The target is a cystatin domain-containing protein from Percomorphaceae.

Target sequence: MLNLSIRTLGSNPRHHGRPMPGSPYDISKNSAAVQQAVLGAAHSFNSQSNDAFLFKPSAVLRAQRQVVRGIRYIVDFQISRTVCPKRNRTSDLDRCHLQPPGRLAQTFRCHLELWLIPWKPGRETLELQCRSHQQGPVLIQNRF

Starting antibody Fv, numbered sequentially along each chain: VH: EVQLQQSGAELVKPGASVKLSCTASGFTFTIYFIHWVKQRPEKGLEWIGRINPSNGDTKYDPKFQDKATITADTSSNTAYLQLSSLTSEDTAVYYCAGQQLDMLKYWGQGTTLTVSS VL: DIQMTQSPASLSASVGETVTITCRASGNIQDELAWYQQKQGKSPQLLVYNADSLHDGVPSRFSGSGSGTQYSLKINSLQPEDFGSYYCQHDNDDDFTFGGGTKLEIK

Computed backbone of the complex, before any changes:
Amino acid sequence: MLNLSIRTLGSNPRHHGRPMPGSPYDISKNSAAVQQAVLGAAHSFNSQSNDAFLFKPSAVLRAQRQVVRGIRYIVDFQISRTVCPKRNRTSDLDRCHLQPPGRLAQTFRCHLELWLIPWKPGRETLELQCRSHQQGPVLIQNRF
Amino acid sequence: EVQLQQSGAELVKPGASVKLSCTASGFTFTIYFIHWVKQRPEKGLEWIGRINPSNGDTKYDPKFQDKATITADTSSNTAYLQLSSLTSEDTAVYYCAGQQLDMLKYWGQGTTLTVSS
Amino acid sequence: DIQMTQSPASLSASVGETVTITCRASGNIQDELAWYQQKQGKSPQLLVYNADSLHDGVPSRFSGSGSGTQYSLKINSLQPEDFGSYYCQHDNDDDFTFGGGTKLEIK
Repeated sequence: MLNLSIRTLGSNPRHHGRPMPGSPYDISKNSAAVQQAVLGAAHSFNSQSNDAFLFKPSAVLRAQRQVVRGIRYIVDFQISRTVCPKRNRTSDLDRCHLQPPGRLAQTFRCHLELWLIPWKPGRETLELQCRSHQQGPVLIQNRF
Repeated sequence: EVQLQQSGAELVKPGASVKLSCTASGFTFTIYFIHWVKQRPEKGLEWIGRINPSNGDTKYDPKFQDKATITADTSSNTAYLQLSSLTSEDTAVYYCAGQQLDMLKYWGQGTTLTVSS
Repeated sequence: DIQMTQSPASLSASVGETVTITCRASGNIQDELAWYQQKQGKSPQLLVYNADSLHDGVPSRFSGSGSGTQYSLKINSLQPEDFGSYYCQHDNDDDFTFGGGTKLEIK
């Protein structure tokens, strides 16, 4: 009987768990891991996009972390068109200002799942699905 | 593969300032937050702070807030640690490390700083 | 701020022995804990992340465990290359904290 503290309200049961899949839990939207994940997703979005301009993350809506045979980050965020032409590729998307309100402004809502799989060394799986009001989901699947 | 190459050993006098460098190669610099870690002789690791190279945003341990300044230059893929008003307590090896998600996956070789009169 | 208390500070052991190093957090860190190995004169290297996941290329004789505020690194059947220093580390919203370290010496 080694689970006596699992059900206490002051302790999350998963803090007494063993190495097995757990439920997702919320993490800071401003954490380095989240900012790095959405920035990587934005680069993947831009590499697949036929748009004339680069997109960048504009808001993180929710971020979660999950232990499931590895580490899974689950992030809902927004990506918005910038004034930087795609051919003017830059490593510093933060210097690219968003398009002003008008017909060139475009925002997608994106769902990102980033998954480190420890039994496949050096391998990450990215699932990225972005949607706007006037378009269906855009699925992007890349490796970093 | 990502590699972090640090600048060479420094011998400086008390009261001076020094700027250490950490150059990344083999991968996109902007997706790795760069951390700096201090290790005094026969002591453990102390976190100094980190920078997001894509926008220059920094965070520091309070003990280093008035001692250290971290910057990055994305055109050269280089992060810098500047230490001011050096004392003998600053004699240490300084490491840079690249953060992937929530872990320090990549480490530089370390730079030895000796502060001696 | 979360503080990490690591024990023991030093440990002597023989090749072939099994050792356990512990790390206690001053508050619940939700398995956001890594272990690093540092051999004499070398840079630290990532060993374990997320409390119990082995980094690429780390031998299976290493294992991490724990939850909440208490975590452990276990090294089974010590090899000569395992001697050095070990550090736990927590990432608290980009505020990194290292444990004090454990120097593992050959007996």

Every structure and outcome here is computed, and none comes from measurement.

## Trial 1: heavy 99

Heavy Q99S leaves the binder's predicted hold on the target looser than the starting design's. Heavy Q99 makes a backbone hydrogen bond to target Q36, while the serine variant has no reliable pose. Serine has the same backbone, so that bond alone doesn't explain the loss.

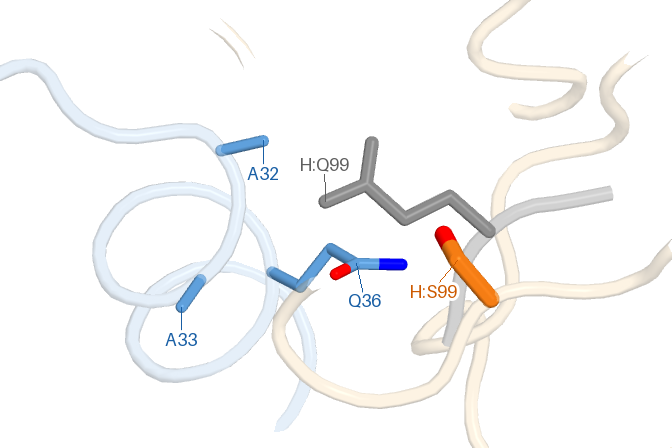
Heavy Q99S, with the old side chain gray, the new one orange, and target A32, A33 and Q36 blue. The close-ups each come from a single predicted structure, whose polar contacts are dashed; the description keeps to bonds found in a majority of the models.

## Trial 2: heavy 100

Carrying heavy Q100W, the binder forms a predicted interaction that roughly matches the starting design's. The glutamine only grazes target Q36, whereas tryptophan rests against it. The added contact brings no clear gain, and the change is set aside.

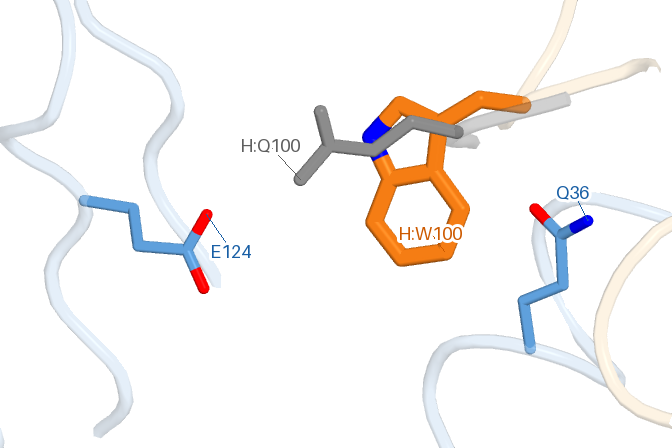
Heavy Q100W beside target Q36 and E124.

## Trial 3: changes across both chains

Should heavy F33W + heavy D102N + light Y49R + light D56Y be adopted, the target is expected to be held far more weakly. Neutral asparagine cannot keep heavy D102's salt bridge to target R65. The other changes replace residues lying against target A32, I71 and P121, respectively. With no dependable pose, the blame can't be divided.

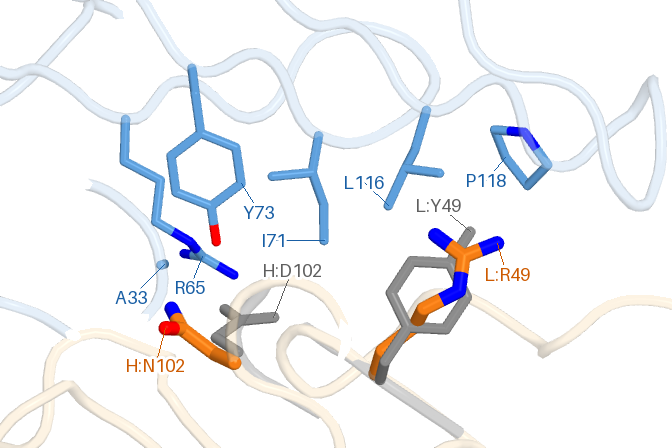
Light Y49R and heavy D102N laid onto the earlier pose, near target R65, I71 and Y73.

## Trial 4: heavy 33 and light 31

Following heavy F33N + light D31W, predicted binding is sharply reduced. Heavy F33 covers target A32, and light D31 just reaches target R65. Losing a hydrophobic ring or adding bulk near the arginine could each hurt, but the variant's placement is too uncertain to tell.

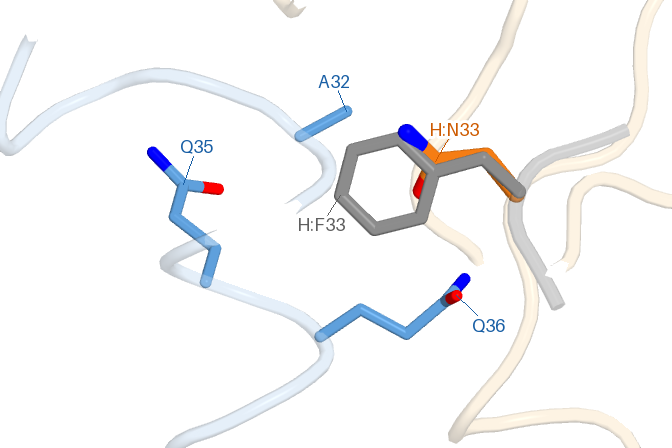
Heavy F33N laid onto the earlier pose, near target A32, Q35 and Q36.

## Trial 5: heavy 102

For the heavy D102E variant, modelled binding improves. In a shifted pose, glutamate keeps the salt bridge to target R65, packs against that arginine and adds a hydrogen bond to target Y73. Its extra methylene probably lets the same charge reach both partners. This becomes the best design so far.

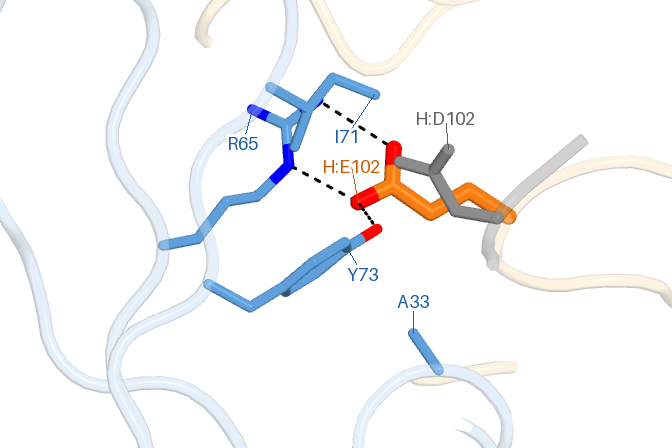
Heavy D102E with target A33, R65, I71 and Y73.

## Trial 6: heavy 100 and 101

Swapping in heavy Q100L + heavy L101D is predicted to leave a much weaker binder than the best design so far. Heavy Q100 hardly meets the target, but heavy L101 nestles against target A33 and L116 and makes a backbone hydrogen bond to target Q36. No trustworthy pose emerges. A charge in that hydrophobic patch is the likely problem, though neither change is tested alone.

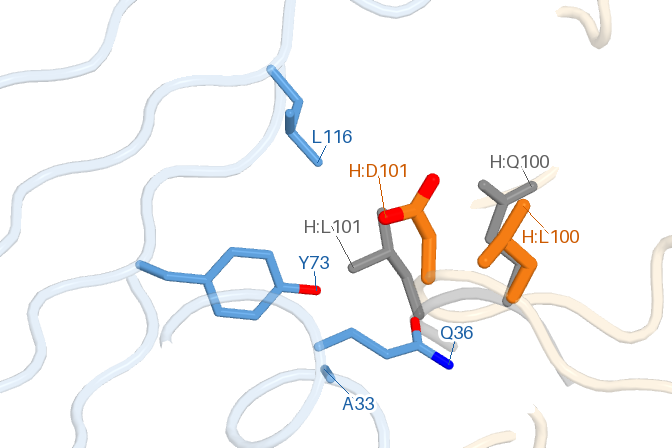
Heavy Q100L + heavy L101D laid onto the earlier pose, near target A33, Q36, Y73 and L116.

## Trial 7: light 30 and 32

Light Q30G + light E32Y leaves the modelled grip far looser than that of the best design so far. Both original residues engage target Y25 and R65 through packing and hydrogen bonds, and the variant cannot be placed with confidence. Glycine may slacken the loop, or tyrosine may fit poorly in this setting.

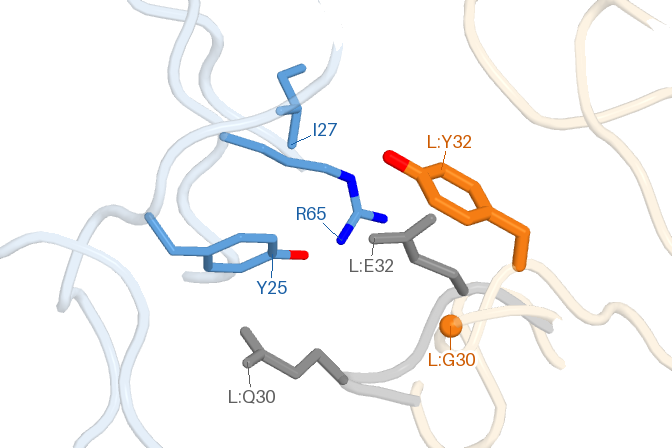
Light Q30G + light E32Y near target Y25, I27 and R65.

## Trial 8: heavy 28

With heavy T28N, the computed interaction is about as strong as in the best design so far. Threonine brushes target S91, and asparagine brushes target S91 and D92. Trading small polar residues at this edge seems to matter little, so threonine stays.

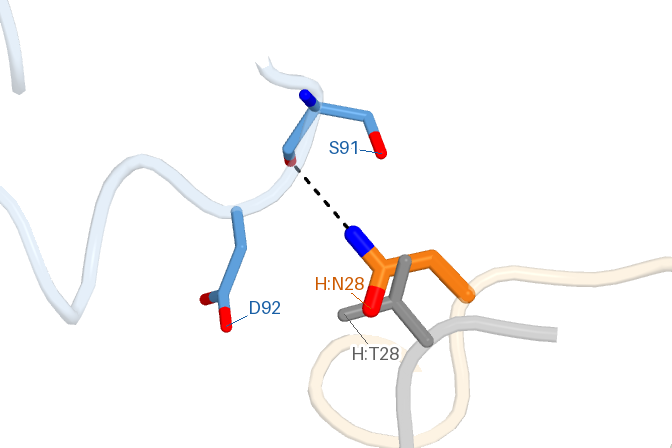
Heavy T28N beside target S91 and D92.

## Trial 9: heavy 32 and 100

If heavy Y32L + heavy Q100W is adopted, the target is predicted to be held more tightly. Heavy 32 only skims target Q36 before and after, while the tryptophan settles against it. The pose moves, bringing light D93 onto target S31 and breaking light D94's hydrogen bond to the backbone of target A32.

The tryptophan alone makes little difference in trial 2, so the gain may depend on the leucine or on heavy E102 being present. Both changes carry forward.

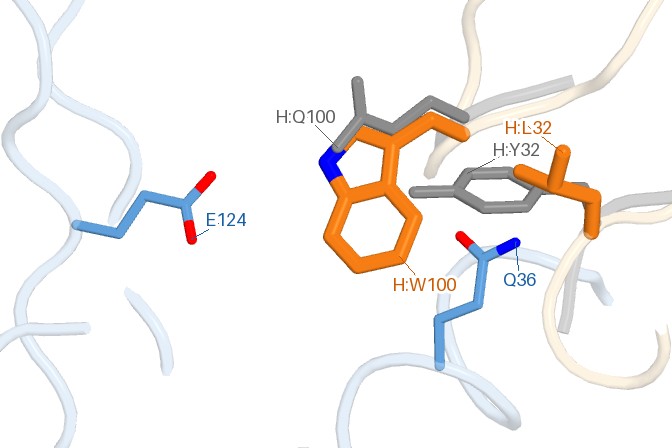
Heavy Y32L + heavy Q100W with target Q36 and E124.

## Trial 10: heavy 33

After heavy F33L, predicted binding is essentially unaltered. Phenylalanine lies across target S31, A32 and Q35, whereas leucine meets target Q36 in a shifted pose. Gains elsewhere, such as heavy T28 against target H43, may offset losses, such as heavy E102's packing against target R65. Phenylalanine stays.

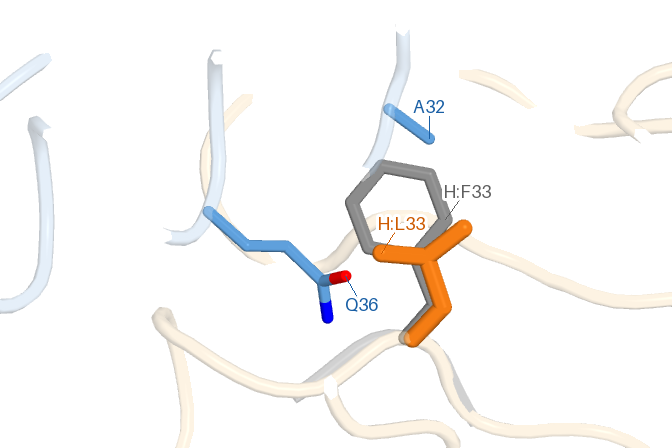
Heavy F33L near target A32 and Q36, with the old binder laid onto the new pose.

## Trial 11: light 94

For the light D94T variant, computed binding improves on the best design so far. Neither residue keeps steady contact with the target, so contacts don't explain the gain. The change is kept.

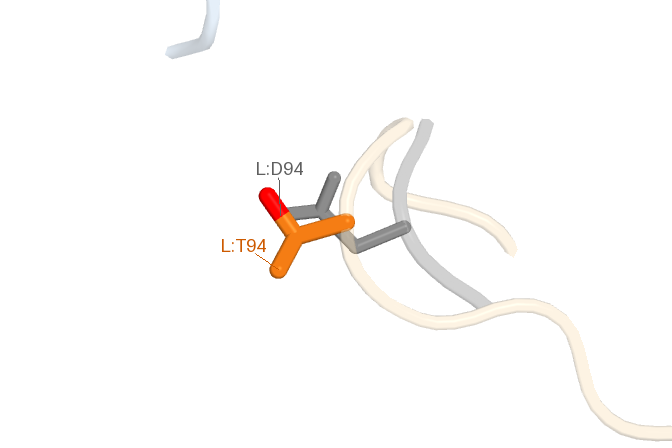
Light D94T, with no target residue close enough to draw.

## Trial 12: heavy loops and light framework

Swapping in heavy T30S + heavy L32V + heavy E102K + light Y49R is expected to give a far weaker binder. Heavy T30 hydrogen-bonds to target D94, while heavy L32 and light Y49 make only glancing contacts. The chief suspect is lysine, which replaces heavy E102's attraction to target R65 with a like charge. Without a reliable pose or separate tests, that remains an inference.

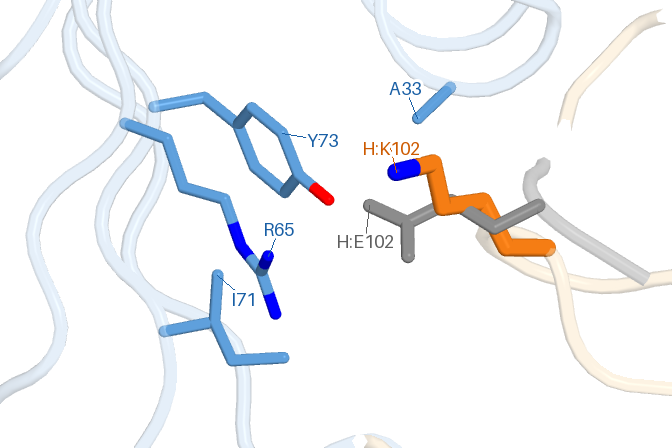
Heavy E102K with target A33, R65, I71 and Y73.

## Trial 13: heavy 33 and light 31 revisited

Heavy F33N + light D31T leaves the predicted hold much looser than that of the best design so far. The ring's packing across target S31, A32 and Q35 gives way to faint contact with target A32 and Q36. Light 31 also loses its snug fit against target V67, and the pose shifts. Together with trials 4 and 10, this suggests heavy 33 prefers a hydrophobic side chain, although asparagine is never tried alone.

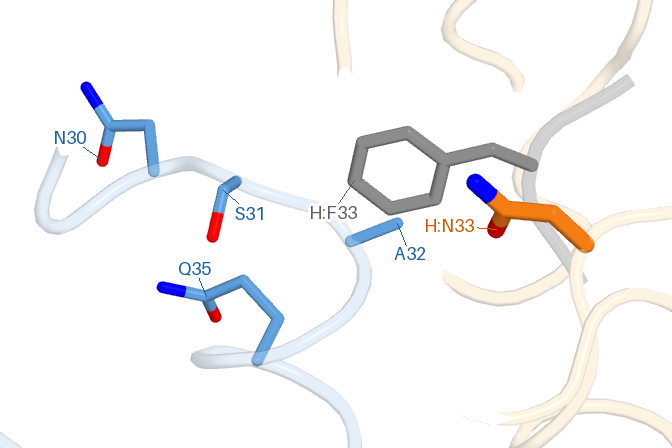
Heavy F33N beside target N30, S31, A32 and Q35.

## Trial 14: heavy 28 and the light loops

Carrying heavy T28I + light E32Y + light D52V + light S53I, the binder forms a stronger predicted interaction than the best design so far. In a shifted pose, heavy I28 leans on target H43, where threonine has no lasting contact. Light Y32 gives up glutamate's hydrogen bond to target Y25 but stays against target R65, spreads over target N12, R14 and H15, and hydrogen-bonds to that histidine. Light 53 extends its packing from target P118 to G70 and I71 as well, while light 52 still has no steady partner.

Broader packing plausibly helps, but no single change can take the credit, and the same tyrosine is part of trial 7's large loss. All four carry forward.

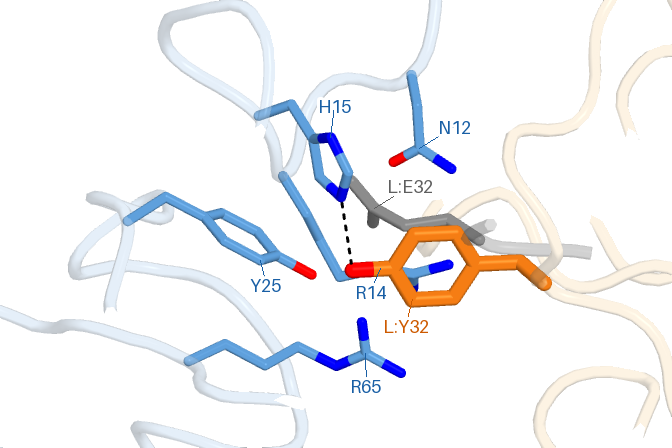
Light E32Y among target N12, R14, H15, Y25 and R65.

## Trial 15: aromatics and acids

Should heavy F27W + heavy Q99D + light Q30Y + light D93E be adopted, the modelled hold becomes far weaker. Heavy W27 gains contact with target F144, and heavy D99 retains the backbone hydrogen bond to target Q36. However, light 30 loses its packing against target G10 and H15. Light 93 trades its contacts with target R14, S31 and A32, including the arginine salt bridge, for a hydrogen bond to target S28. These light-chain losses may drive the decline, and the changes are dropped.

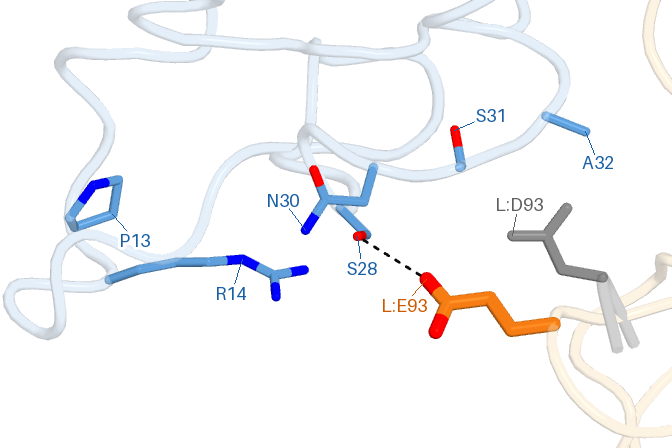
Light D93E near target R14, S28, S31 and A32.

## What the predictions favor

The best design overall comes from trial 14 and is predicted to bind far better than the start. It carries T28I + Y32L + Q100W + D102E on the heavy chain and E32Y + D52V + S53I + D94T on the light chain.

Final sequence: VH: EVQLQQSGAELVKPGASVKLSCTASGFIFTILFIHWVKQRPEKGLEWIGRINPSNGDTKYDPKFQDKATITADTSSNTAYLQLSSLTSEDTAVYYCAGQWLEMLKYWGQGTTLTVSS VL: DIQMTQSPASLSASVGETVTITCRASGNIQDYLAWYQQKQGKSPQLLVYNAVILHDGVPSRFSGSGSGTQYSLKINSLQPEDFGSYYCQHDNDTDFTFGGGTKLEIK

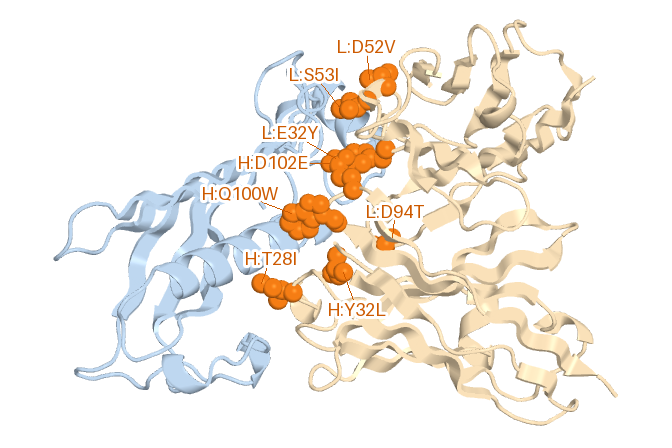
The final complex, with the target pale blue, the binder pale orange and side chains that differ from the start as orange spheres.

At the center, the predictions favor glutamate at heavy 102, reaching target R65 and Y73, and leucine at heavy 101, against target A33, Y73, L114 and L116. Heavy Q99 and L101 make backbone hydrogen bonds to target Q36, with heavy W100 alongside. At heavy 33, hydrophobic phenylalanine and leucine serve about equally.

Around that core, the favored design has hydrophobic side chains at heavy 28 and light 53, glutamine at light 30 and tyrosine at light 32 against target H15, and aspartate at light 93 paired with target R14. Evidence for these comes from grouped changes. At light 94, threonine is preferred to aspartate.

The predictions argue against serine at heavy 99 and, less directly, against removing or reversing heavy 102's charge, charging heavy 101, putting asparagine at heavy 33 or arginine at light 49, and replacing light Q30 or D93.